# A Nanobody on a Zn-Ribbon OB-Fold Protein: Reading the Interface Mutation by Mutation

## The chemical problem

The target is a bacterial Zn-ribbon domain-containing OB-fold protein, and the binder is a nanobody. The site poses a mixed problem: nonpolar and aromatic side chains lie close to a cluster of charged ones. A binder has to satisfy both without placing the wrong chemistry against either.

All structures and binding outcomes here come from computer models; none is a laboratory result.

Target sequence: MGSQFLIGLRDKKKIMGMRCPTCNRVYVPARSACKDCFGQLSEWVEVSDKGTLLTYTICNQPNRVQPTALPIVYGIIQLDGADTGFVHMLGEVEPEQLRIGMRVQAVFKEKRDASILDIKYFKPLA

Starting nanobody sequence: QVQLVESGGGLVQAGGSLRLSCAASGSIADAQLLGWYRQAPGKQRELVAAILLYFGIIYADSVKGRFTLSRDNAKNTVYLQMNSLKPEDTAVYYCNVYDDTLYWGQGTQVTVSS

Predicted structure:
């Protein structure tokens, strides 16, 4: 299930969600079943790479998944077109500039390998 | 809807250990975040430790090396092993799960006496 999501990041620089045909909820990241009606999800839809920061946490320890300058900011971002939040890192922002509700956009790596880190982070949307 | 039930809190002497458990009423296998926050009287709620779906396990600096977060997906349970406890670890500890909604437990009190 998640591999199609990651391939979309790699090949198209697009963030894909899955829509429930009954409830019309769009899930990001992808999941196999709707949480509301428990139906199997099979429809892929594109969501925006722009969204709204719902909450964040500032972490002062290294991320073992990839080297990142400290502090590392993790956030929950609701992408336009999605009905769920998406956990990822924030970047190009100082901790003092963070506000719940601020607009953000994905920054994609140039070389991508079908990893969640094909999105480097989300940055403030000017 | 996921319900979270914490257990394992209590009173312990400094230098002691506790193991917190958080049992979820539904699957946690796809959760984007599983972890623990704590809140001491008069302080803001702070992250203690979390398993992030794509980013591994993160710990607050104040607990690194002393606390260990783990999960058992078959039991839908998250554990926090707390070793070398200090009086400043005294707080209400809240289990937290995020997949499409933030779920919080009711909290379990941990008190570390000197």
């Amino acid at each position: 299930m998640g591999s199609q999501f990651l391939i979309g990041l790699r090949d198209k620089k697009k963030i894909m969600g899955m829509r429930c045909p009954t409830c019309n909820r769009v899930y990001v990241p992808a999941r196999s079943a709707c949480k509301d009606c428990f139906g199997q999800l099979s429809e892929w839809v594109e969501v925006s790479d722009k969204g709204t920061l719902l909450t964040y946490t500032i972490c002062n320890q290294p991320n073992r998944v990839q080297p990142t300058a400290l502090p590392i900011v993790y956030g929950i971002i609701q992408l336009d077109g999605a009905d769920t939040g998406f956990v990822h890192m924030l970047g190009e922002v100082e901790p003092e500039q963070l506000r719940i509700g601020m607009r953000v956009q994905a920054v994609f790596k140039e070389k991508r390998d079908a990893s969640i880190l094909d999105i480097k982070y989300f940055k403030p949307l000017a | 809807q996921v319900q979270l039930v914490e257990s394992g809190g209590g009173l312990v002497q400094a230098g002691g250990s506790l193991r917190l458990s958080c049992a979820a009423s539904g699957s946690i296998a796809d959760a984007q975040l599983l972890g623990w926050y704590r809140q001491a009287p008069g302080k803001q709620r702070e992250l203690v430790a979390a398993i992030l779906l794509y980013f591994g396990i993160i710990y607050a600096d104040s607990v690194k090396g002393r606390f260990t977060l783990s999960r058992d997906n078959a039991k839908n349970t998250v554990y926090l092993q707390m070793n070398s406890l200090k009086p400043e670890d005294t707080a209400v500890y809240y289990c937290n799960v995020y997949d499409d909604t933030l779920y919080w437990g009711q909290g379990t009190q941990v008190t570390v006496s000197s």

Numbering runs sequentially along each chain, so it may differ from standard antibody schemes. The nanobody reaches the target mainly through its three variable loops, CDR1, CDR2 and CDR3. On the target, Tyr74, Val87, Met89, Ile116 and Leu117 offer nonpolar or aromatic surface, while Arg25, Arg31, Lys35 and Asp36 carry charge. Each mutant below is compared with the reference, the best design so far, which at first is the starting nanobody.

## Mutant 1: phenylalanine 55 to glycine, aspartate 99 to glutamate

What happens when Phe55 in CDR2 loses its side chain while Asp99 in CDR3 grows longer by one carbon?

Prediction: this mutant ranks far worse, and the reference stays. In the reference, Phe55 packs against the target's Tyr74, His88, Met89 and Leu117, and Asp99 forms salt bridges with Arg31 and Lys35. The model finds no placement of the mutant it can trust, so its new contacts cannot be read. Losing a large aromatic group probably hurts, but the pair does not show which mutation matters.

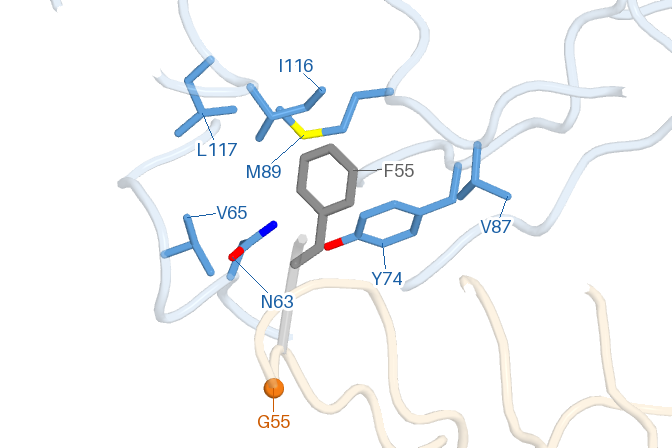
Phenylalanine 55 to glycine, laid onto the earlier design's pose, near target residues Tyr74, Met89 and Leu117; the old side chain is gray, the new one orange and the target's residues blue. Only one of the repeated predictions is pictured each time, with dashes for its possible hydrogen bonds; the description keeps to bonds found in a majority of the models.

## Mutant 2: glutamine 32 to glycine

Does the nanobody need the side chain of Gln32, in CDR1?

Prediction: there is no real change in rank, and the reference stays. Gln32 packs on the target's Pro29 and Val87 and hydrogen-bonds to the backbone of Gly85 and Val87. Glycine keeps only a faint touch on Val87. Phe55 gains contact with Val87, which may offset part of the loss.

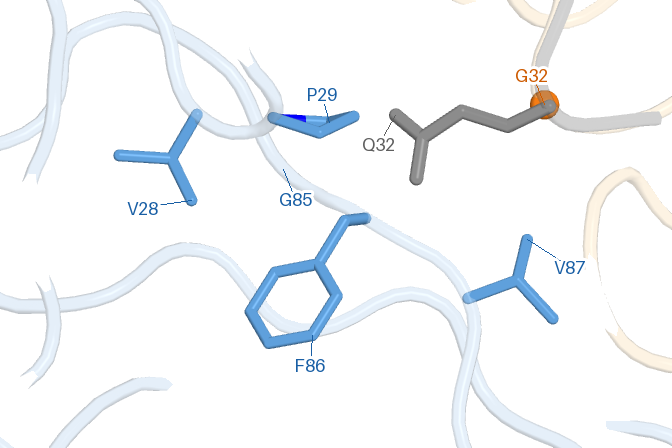
Glutamine 32 to glycine, with target residues Pro29, Gly85 and Val87.

## Mutant 3: alanine 31 to threonine, aspartate 99 to glutamate

How does the nanobody respond to a slightly larger, polar residue at 31 in CDR1, together with the longer acid at 99?

Prediction: the mutant ranks about level with the reference, which is kept. Neither Ala31 nor Thr31 has a steady contact with the target. Glu99 holds its salt bridge with Arg31 and still packs on Lys35, but loses the salt bridge to Lys35. Keeping the negative charge beside basic residues may be why so little changes.

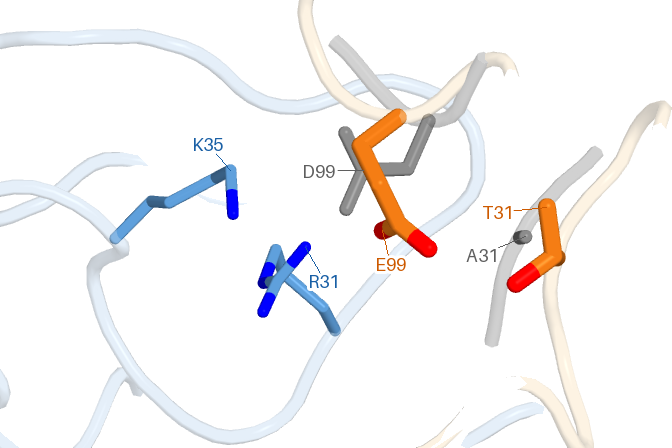
Aspartate 99 to glutamate and alanine 31 to threonine, with target residues Arg31 and Lys35.

## Mutant 4: leucine 52 to lysine

Can a long, positively charged side chain stand in for Leu52 in CDR2?

Prediction: the mutant is less likely to bind, by the model, and the reference is unchanged. Leu52 packs on the target's Tyr74, and Lys52 still does. Around it, however, Phe55 loses its own packing on Tyr74, and Tyr59 loses a backbone hydrogen bond to Gln61. A charged group is probably a poorer partner for this aromatic surface than a nonpolar one.

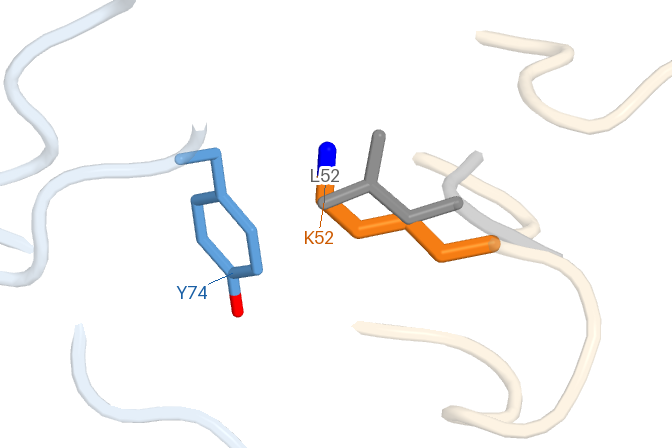
Leucine 52 to lysine, with target residue Tyr74.

## Mutant 5: phenylalanine 55 to serine, tyrosine 59 to aspartate

What if two aromatic residues of CDR2 give way to a small polar one and an acidic one?

Prediction: the mutant is expected to bind far more weakly, so the reference stands. Phe55's broad packing disappears, and Ser55 only grazes the target's Asn63, Val65 and Ile116. At 59, the tyrosine's backbone hydrogen bond to Gln61 is replaced by another hydrogen bond to the same residue. The lost nonpolar contact at 55 is the more visible change, though the pair cannot separate the two effects.

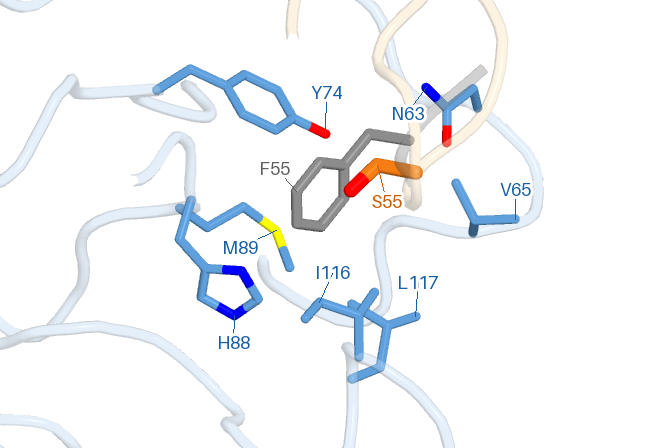
Phenylalanine 55 to serine, with target residues Tyr74, His88, Met89 and Leu117.

## Mutant 6: isoleucine 57 to methionine

Does exchanging one nonpolar side chain for another at 57, in CDR2, alter binding?

Prediction: the ranking hardly moves, and the reference remains. Ile57 has no steady contact with the target, and Met57 only brushes Gln61. With so little contact before or after, a small effect is unsurprising.

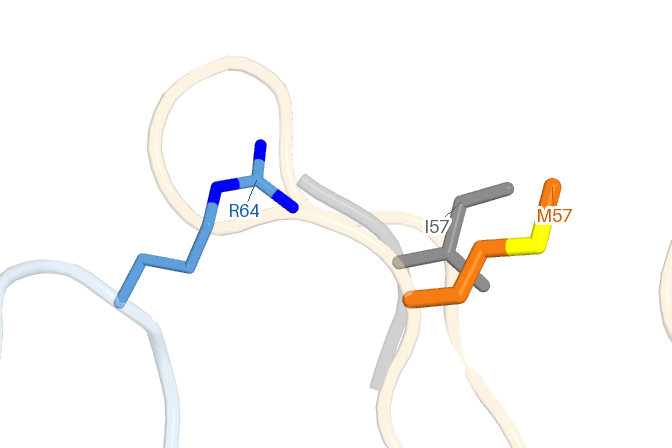
Isoleucine 57 to methionine, with target residue Arg64.

## Mutant 7: phenylalanine 55 to glycine

What does the glycine mutation at 55 do by itself?

Prediction: it ranks far worse, and the reference is kept. The phenylalanine's contacts with Tyr74, His88, Met89 and Leu117 have no readable replacement, because the model again settles on no trustworthy placement. Since this is the only mutation, removing Phe55 is enough to cause a large predicted loss. Glycine has no side chain with which to cover the target's nonpolar surface.

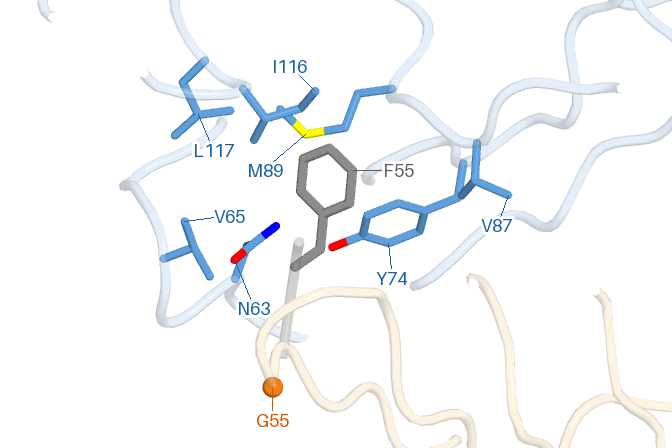
Phenylalanine 55 to glycine alone, laid onto the earlier design's pose, with target residues Tyr74, Val87, Met89 and Leu117.

## Mutant 8: phenylalanine 55 to glycine, leucine 102 to glutamate

What happens when the glycine at 55 is joined by an acidic residue at 102, in CDR3?

Prediction: the mutant ranks worse, and the reference stays. Gly55 has no steady contact, and Leu102's light touch on the target's Ile76 vanishes with Glu102. The whole nanobody also shifts on the target. The drop is smaller than for glycine 55 alone, and the contacts do not explain why.

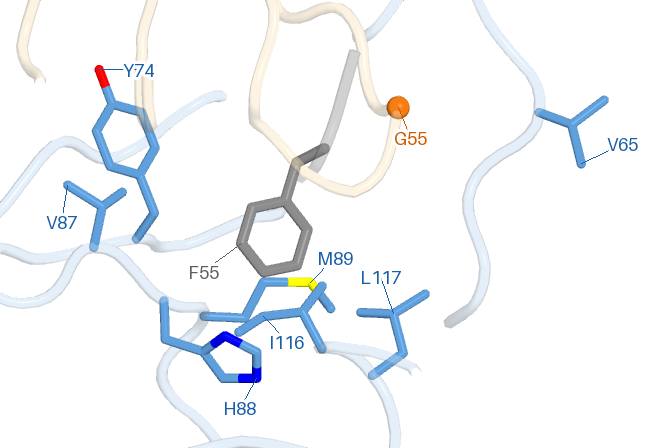
Phenylalanine 55 to glycine in the double mutant, with target residues Tyr74, Val87, His88 and Met89.

## Mutant 9: tyrosine 98 to leucine

Does Tyr98 in CDR3 do better as a purely nonpolar side chain?

Prediction: yes, this mutant ranks better and becomes the new reference. Tyr98 packs on the target's Ile76, Gly85 and Val87 and hydrogen-bonds to the backbone of Gly85. Leu98 keeps only the packing on Ile76 and Gly85. Elsewhere, Phe55 gains Val87, Leu102 packs on Ile76, and Asp100 gains a backbone-to-backbone hydrogen bond with Gly85. A smaller, nonpolar residue probably suits the surface by Ile76.

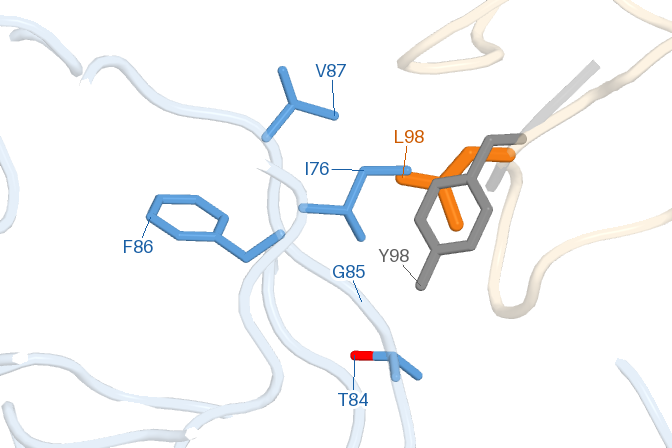
Tyrosine 98 to leucine, with target residues Ile76, Gly85 and Val87.

## Mutant 10: glutamine 32 to histidine

On the new reference, can histidine take over from Gln32?

Prediction: the mutant is predicted to bind more weakly, and the reference holds. His32 still packs on the target's Pro29, but loses Val87 and both hydrogen bonds to the backbone of Gly85 and Val87. Asp100 also loses its backbone bond with Gly85. The lost polar contacts may contribute, although glycine at 32 cost nothing clear in the starting design.

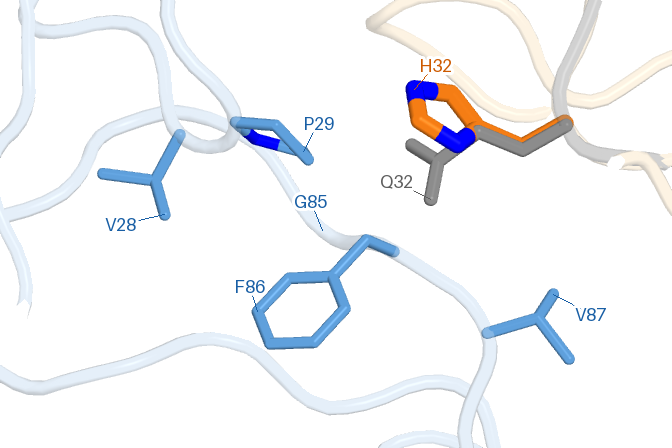
Glutamine 32 to histidine, with target residues Pro29, Gly85 and Val87.

## Mutant 11: phenylalanine 55 to tyrosine, leucine 102 to tyrosine

What if both nonpolar residues become tyrosine, which is aromatic but carries a hydroxyl group?

Prediction: this pair ranks far worse, leaving the reference in place. Tyr55 keeps every packing contact of Phe55 and adds a hydrogen bond to the target's His88. Tyr102 keeps Ile76 and adds Thr55. Two hydrogen bonds are lost elsewhere, from Asp61 to Asn60 and between the backbones of Asp100 and Gly85. These changes do not account for so large a drop, and the pair hides which tyrosine is responsible.

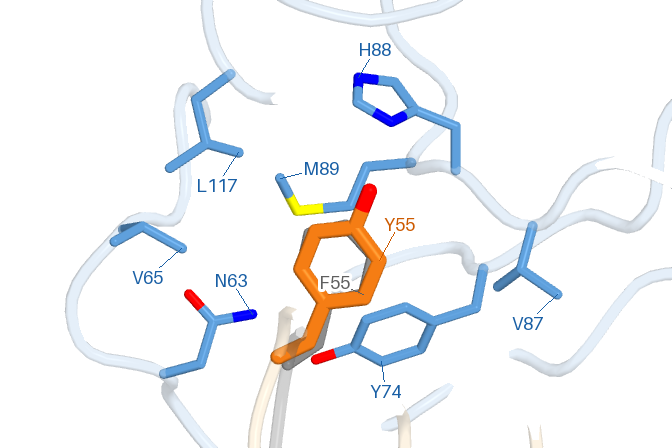
Phenylalanine 55 to tyrosine, with target residues Tyr74, Val87, His88, Met89 and Leu117.

## Mutant 12: glutamine 32 to valine, aspartate 99 to glutamate

How does a nonpolar residue at 32 fare alongside glutamate at 99?

Prediction: the mutant is far less likely to bind, by the model, and the reference remains. Val32 packs on the target's Val87 but gives up Pro29 and the backbone hydrogen bonds. Glu99 keeps the salt bridge with Arg31 and loses the one with Lys35. Valine cannot replace glutamine's side-chain hydrogen bonds, which may be part of the cost; the share of each mutation stays unknown.

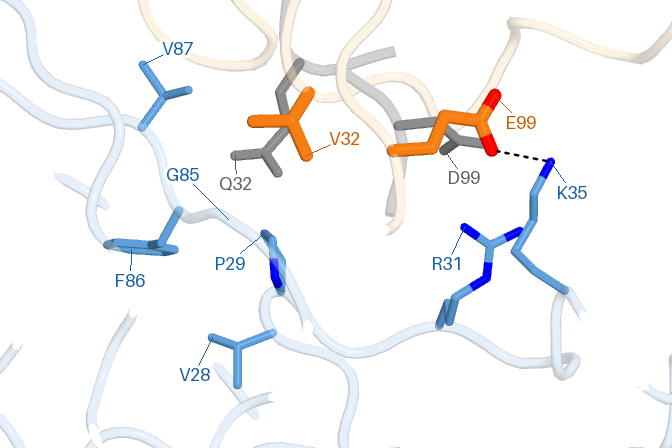
Glutamine 32 to valine and aspartate 99 to glutamate, with target residues Pro29, Arg31, Lys35 and Val87.

## Mutant 13: aspartate 100 to glutamate

Does the length of the acid at 100, in CDR3, matter?

Prediction: the two rank about equally, and the reference is retained. Asp100 forms a salt bridge with the target's Arg25, packs on Tyr27 and Lys35, and shares a backbone hydrogen bond with Gly85. Glu100 keeps the packing, loses both bonds and sits near the like-charged Asp36. The unchanged negative charge near basic residues may limit the damage.

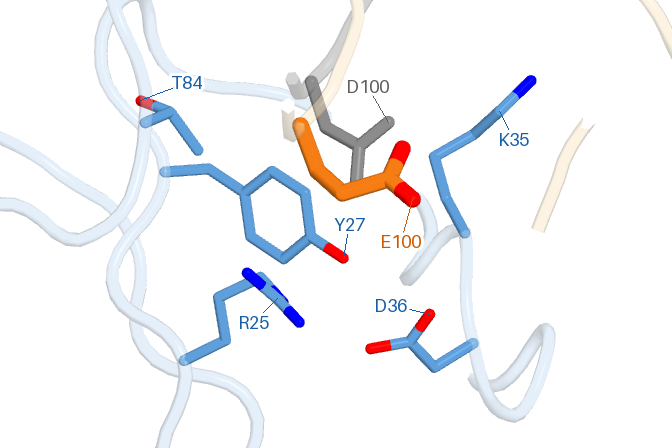
Aspartate 100 to glutamate, with target residues Arg25, Tyr27, Lys35 and Asp36.

## Mutant 14: threonine 101 to arginine

What does a long, positive side chain do at 101, in CDR3?

Prediction: the mutant is predicted to bind more tightly and becomes the reference. Thr101 merely skims the target's Arg25 and Asp83. Arg101 forms a salt bridge with Asp36 and packs on Arg25, despite the like charges there. The attraction to Asp36 probably outweighs that repulsion, as well as the loss of Leu102's packing on Ile76.

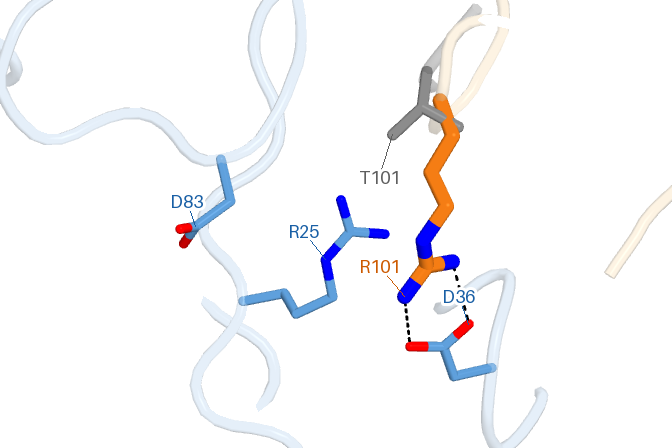
Threonine 101 to arginine, with target residues Arg25, Asp36 and Asp83.

## Mutant 15: alanine 31 to leucine, tyrosine 54 to tryptophan

What follows from a larger nonpolar residue at 31 and a larger aromatic one at 54, in CDR2?

Prediction: the pair ranks better and is the new reference. Tyr54 packs only on the target's Ile116, whereas Trp54 reaches Met1, Pro29, Phe86 and Ile116. Leu31, like Ala31, makes no steady contact. The wider aromatic surface at 54 is a likely source of the gain, but the mutations are never tested apart.

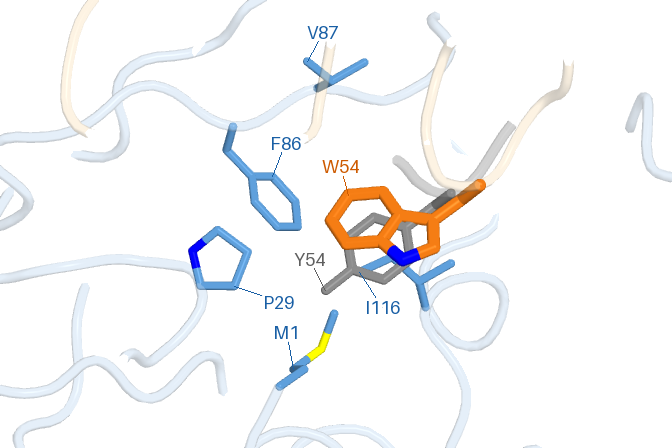
Tyrosine 54 to tryptophan, with target residues Met1, Pro29, Phe86 and Ile116.

## Mutant 16: leucine 52 to serine

Can a small polar residue serve at 52?

Prediction: the mutant ranks worse, and the reference is unchanged. Leu52's packing on the target's Tyr74 is lost, with no steady contact in its place. Trp54 also loses Pro29, and Ile58 loses Cys59. Serine is probably too small and polar to cover the tyrosine.

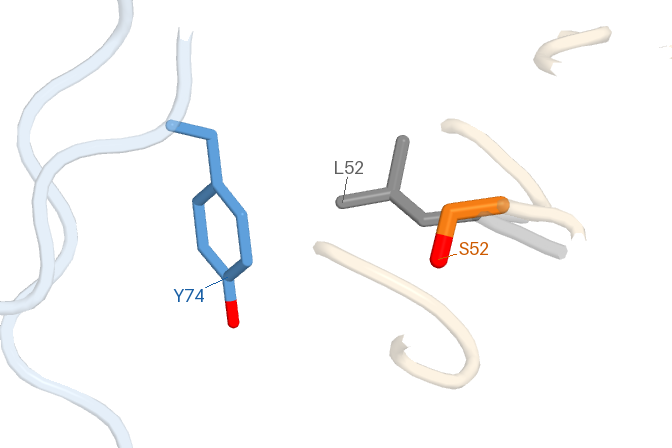
Leucine 52 to serine, with target residue Tyr74.

## The final design

The best design is therefore Mutant 15. It carries tyrosine 98 to leucine, threonine 101 to arginine, alanine 31 to leucine and tyrosine 54 to tryptophan, and it ranks far better than the starting nanobody, by the model.

Final nanobody sequence: QVQLVESGGGLVQAGGSLRLSCAASGSIADLQLLGWYRQAPGKQRELVAAILLWFGIIYADSVKGRFTLSRDNAKNTVYLQMNSLKPEDTAVYYCNVLDDRLYWGQGTQVTVSS

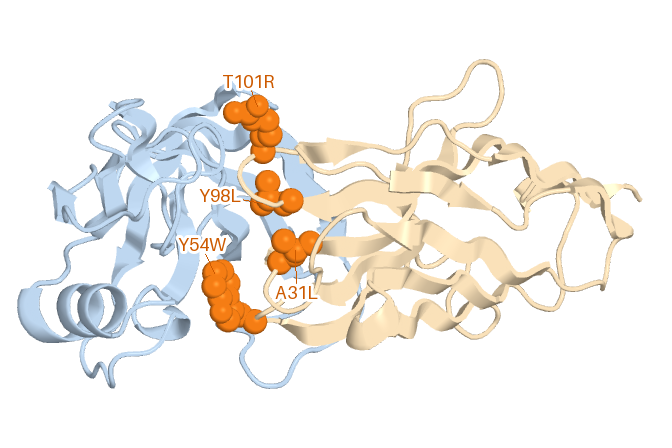
The whole final complex, with the target in pale blue, the binder in pale orange and the side chains that differ from the start as orange spheres.

## What this target wants from a binder

The predictions favor a nonpolar core in CDR2. Position 55 is the most sensitive: phenylalanine covers Tyr74, Val87, His88 and Met89, and glycine alone brings a large loss. Serine and tyrosine also fare badly there, though only in pairs. Position 52 favors leucine against Tyr74; both lysine and serine rank worse. At 54, a broad aromatic such as tryptophan looks promising, with the caveat that leucine 31 arrived with it.

In CDR3, the predictions favor leucine over tyrosine at 98, beside Ile76, and arginine over threonine at 101, where it can pair with Asp36. An acid at 100 suits the neighborhood of Arg25 and Lys35, and aspartate and glutamate rank alike. Aspartate at 99 bridges Arg31 and Lys35, but glutamate there is tested only in company, with mixed results, so its own effect is open. So are the effects of changes at 59 and 102.

Position 32 calls for caution. Glycine is tolerated in the starting design, yet histidine ranks worse in a later one, and valine fails alongside glutamate 99. Keeping glutamine is the safer choice. Position 57, which hardly meets the target, tolerates methionine.

Above all, the predictions advise against stripping nonpolar bulk from 55 or 52, and against judging a mutation by its contact list alone: some mutants keep their contacts and still rank far worse.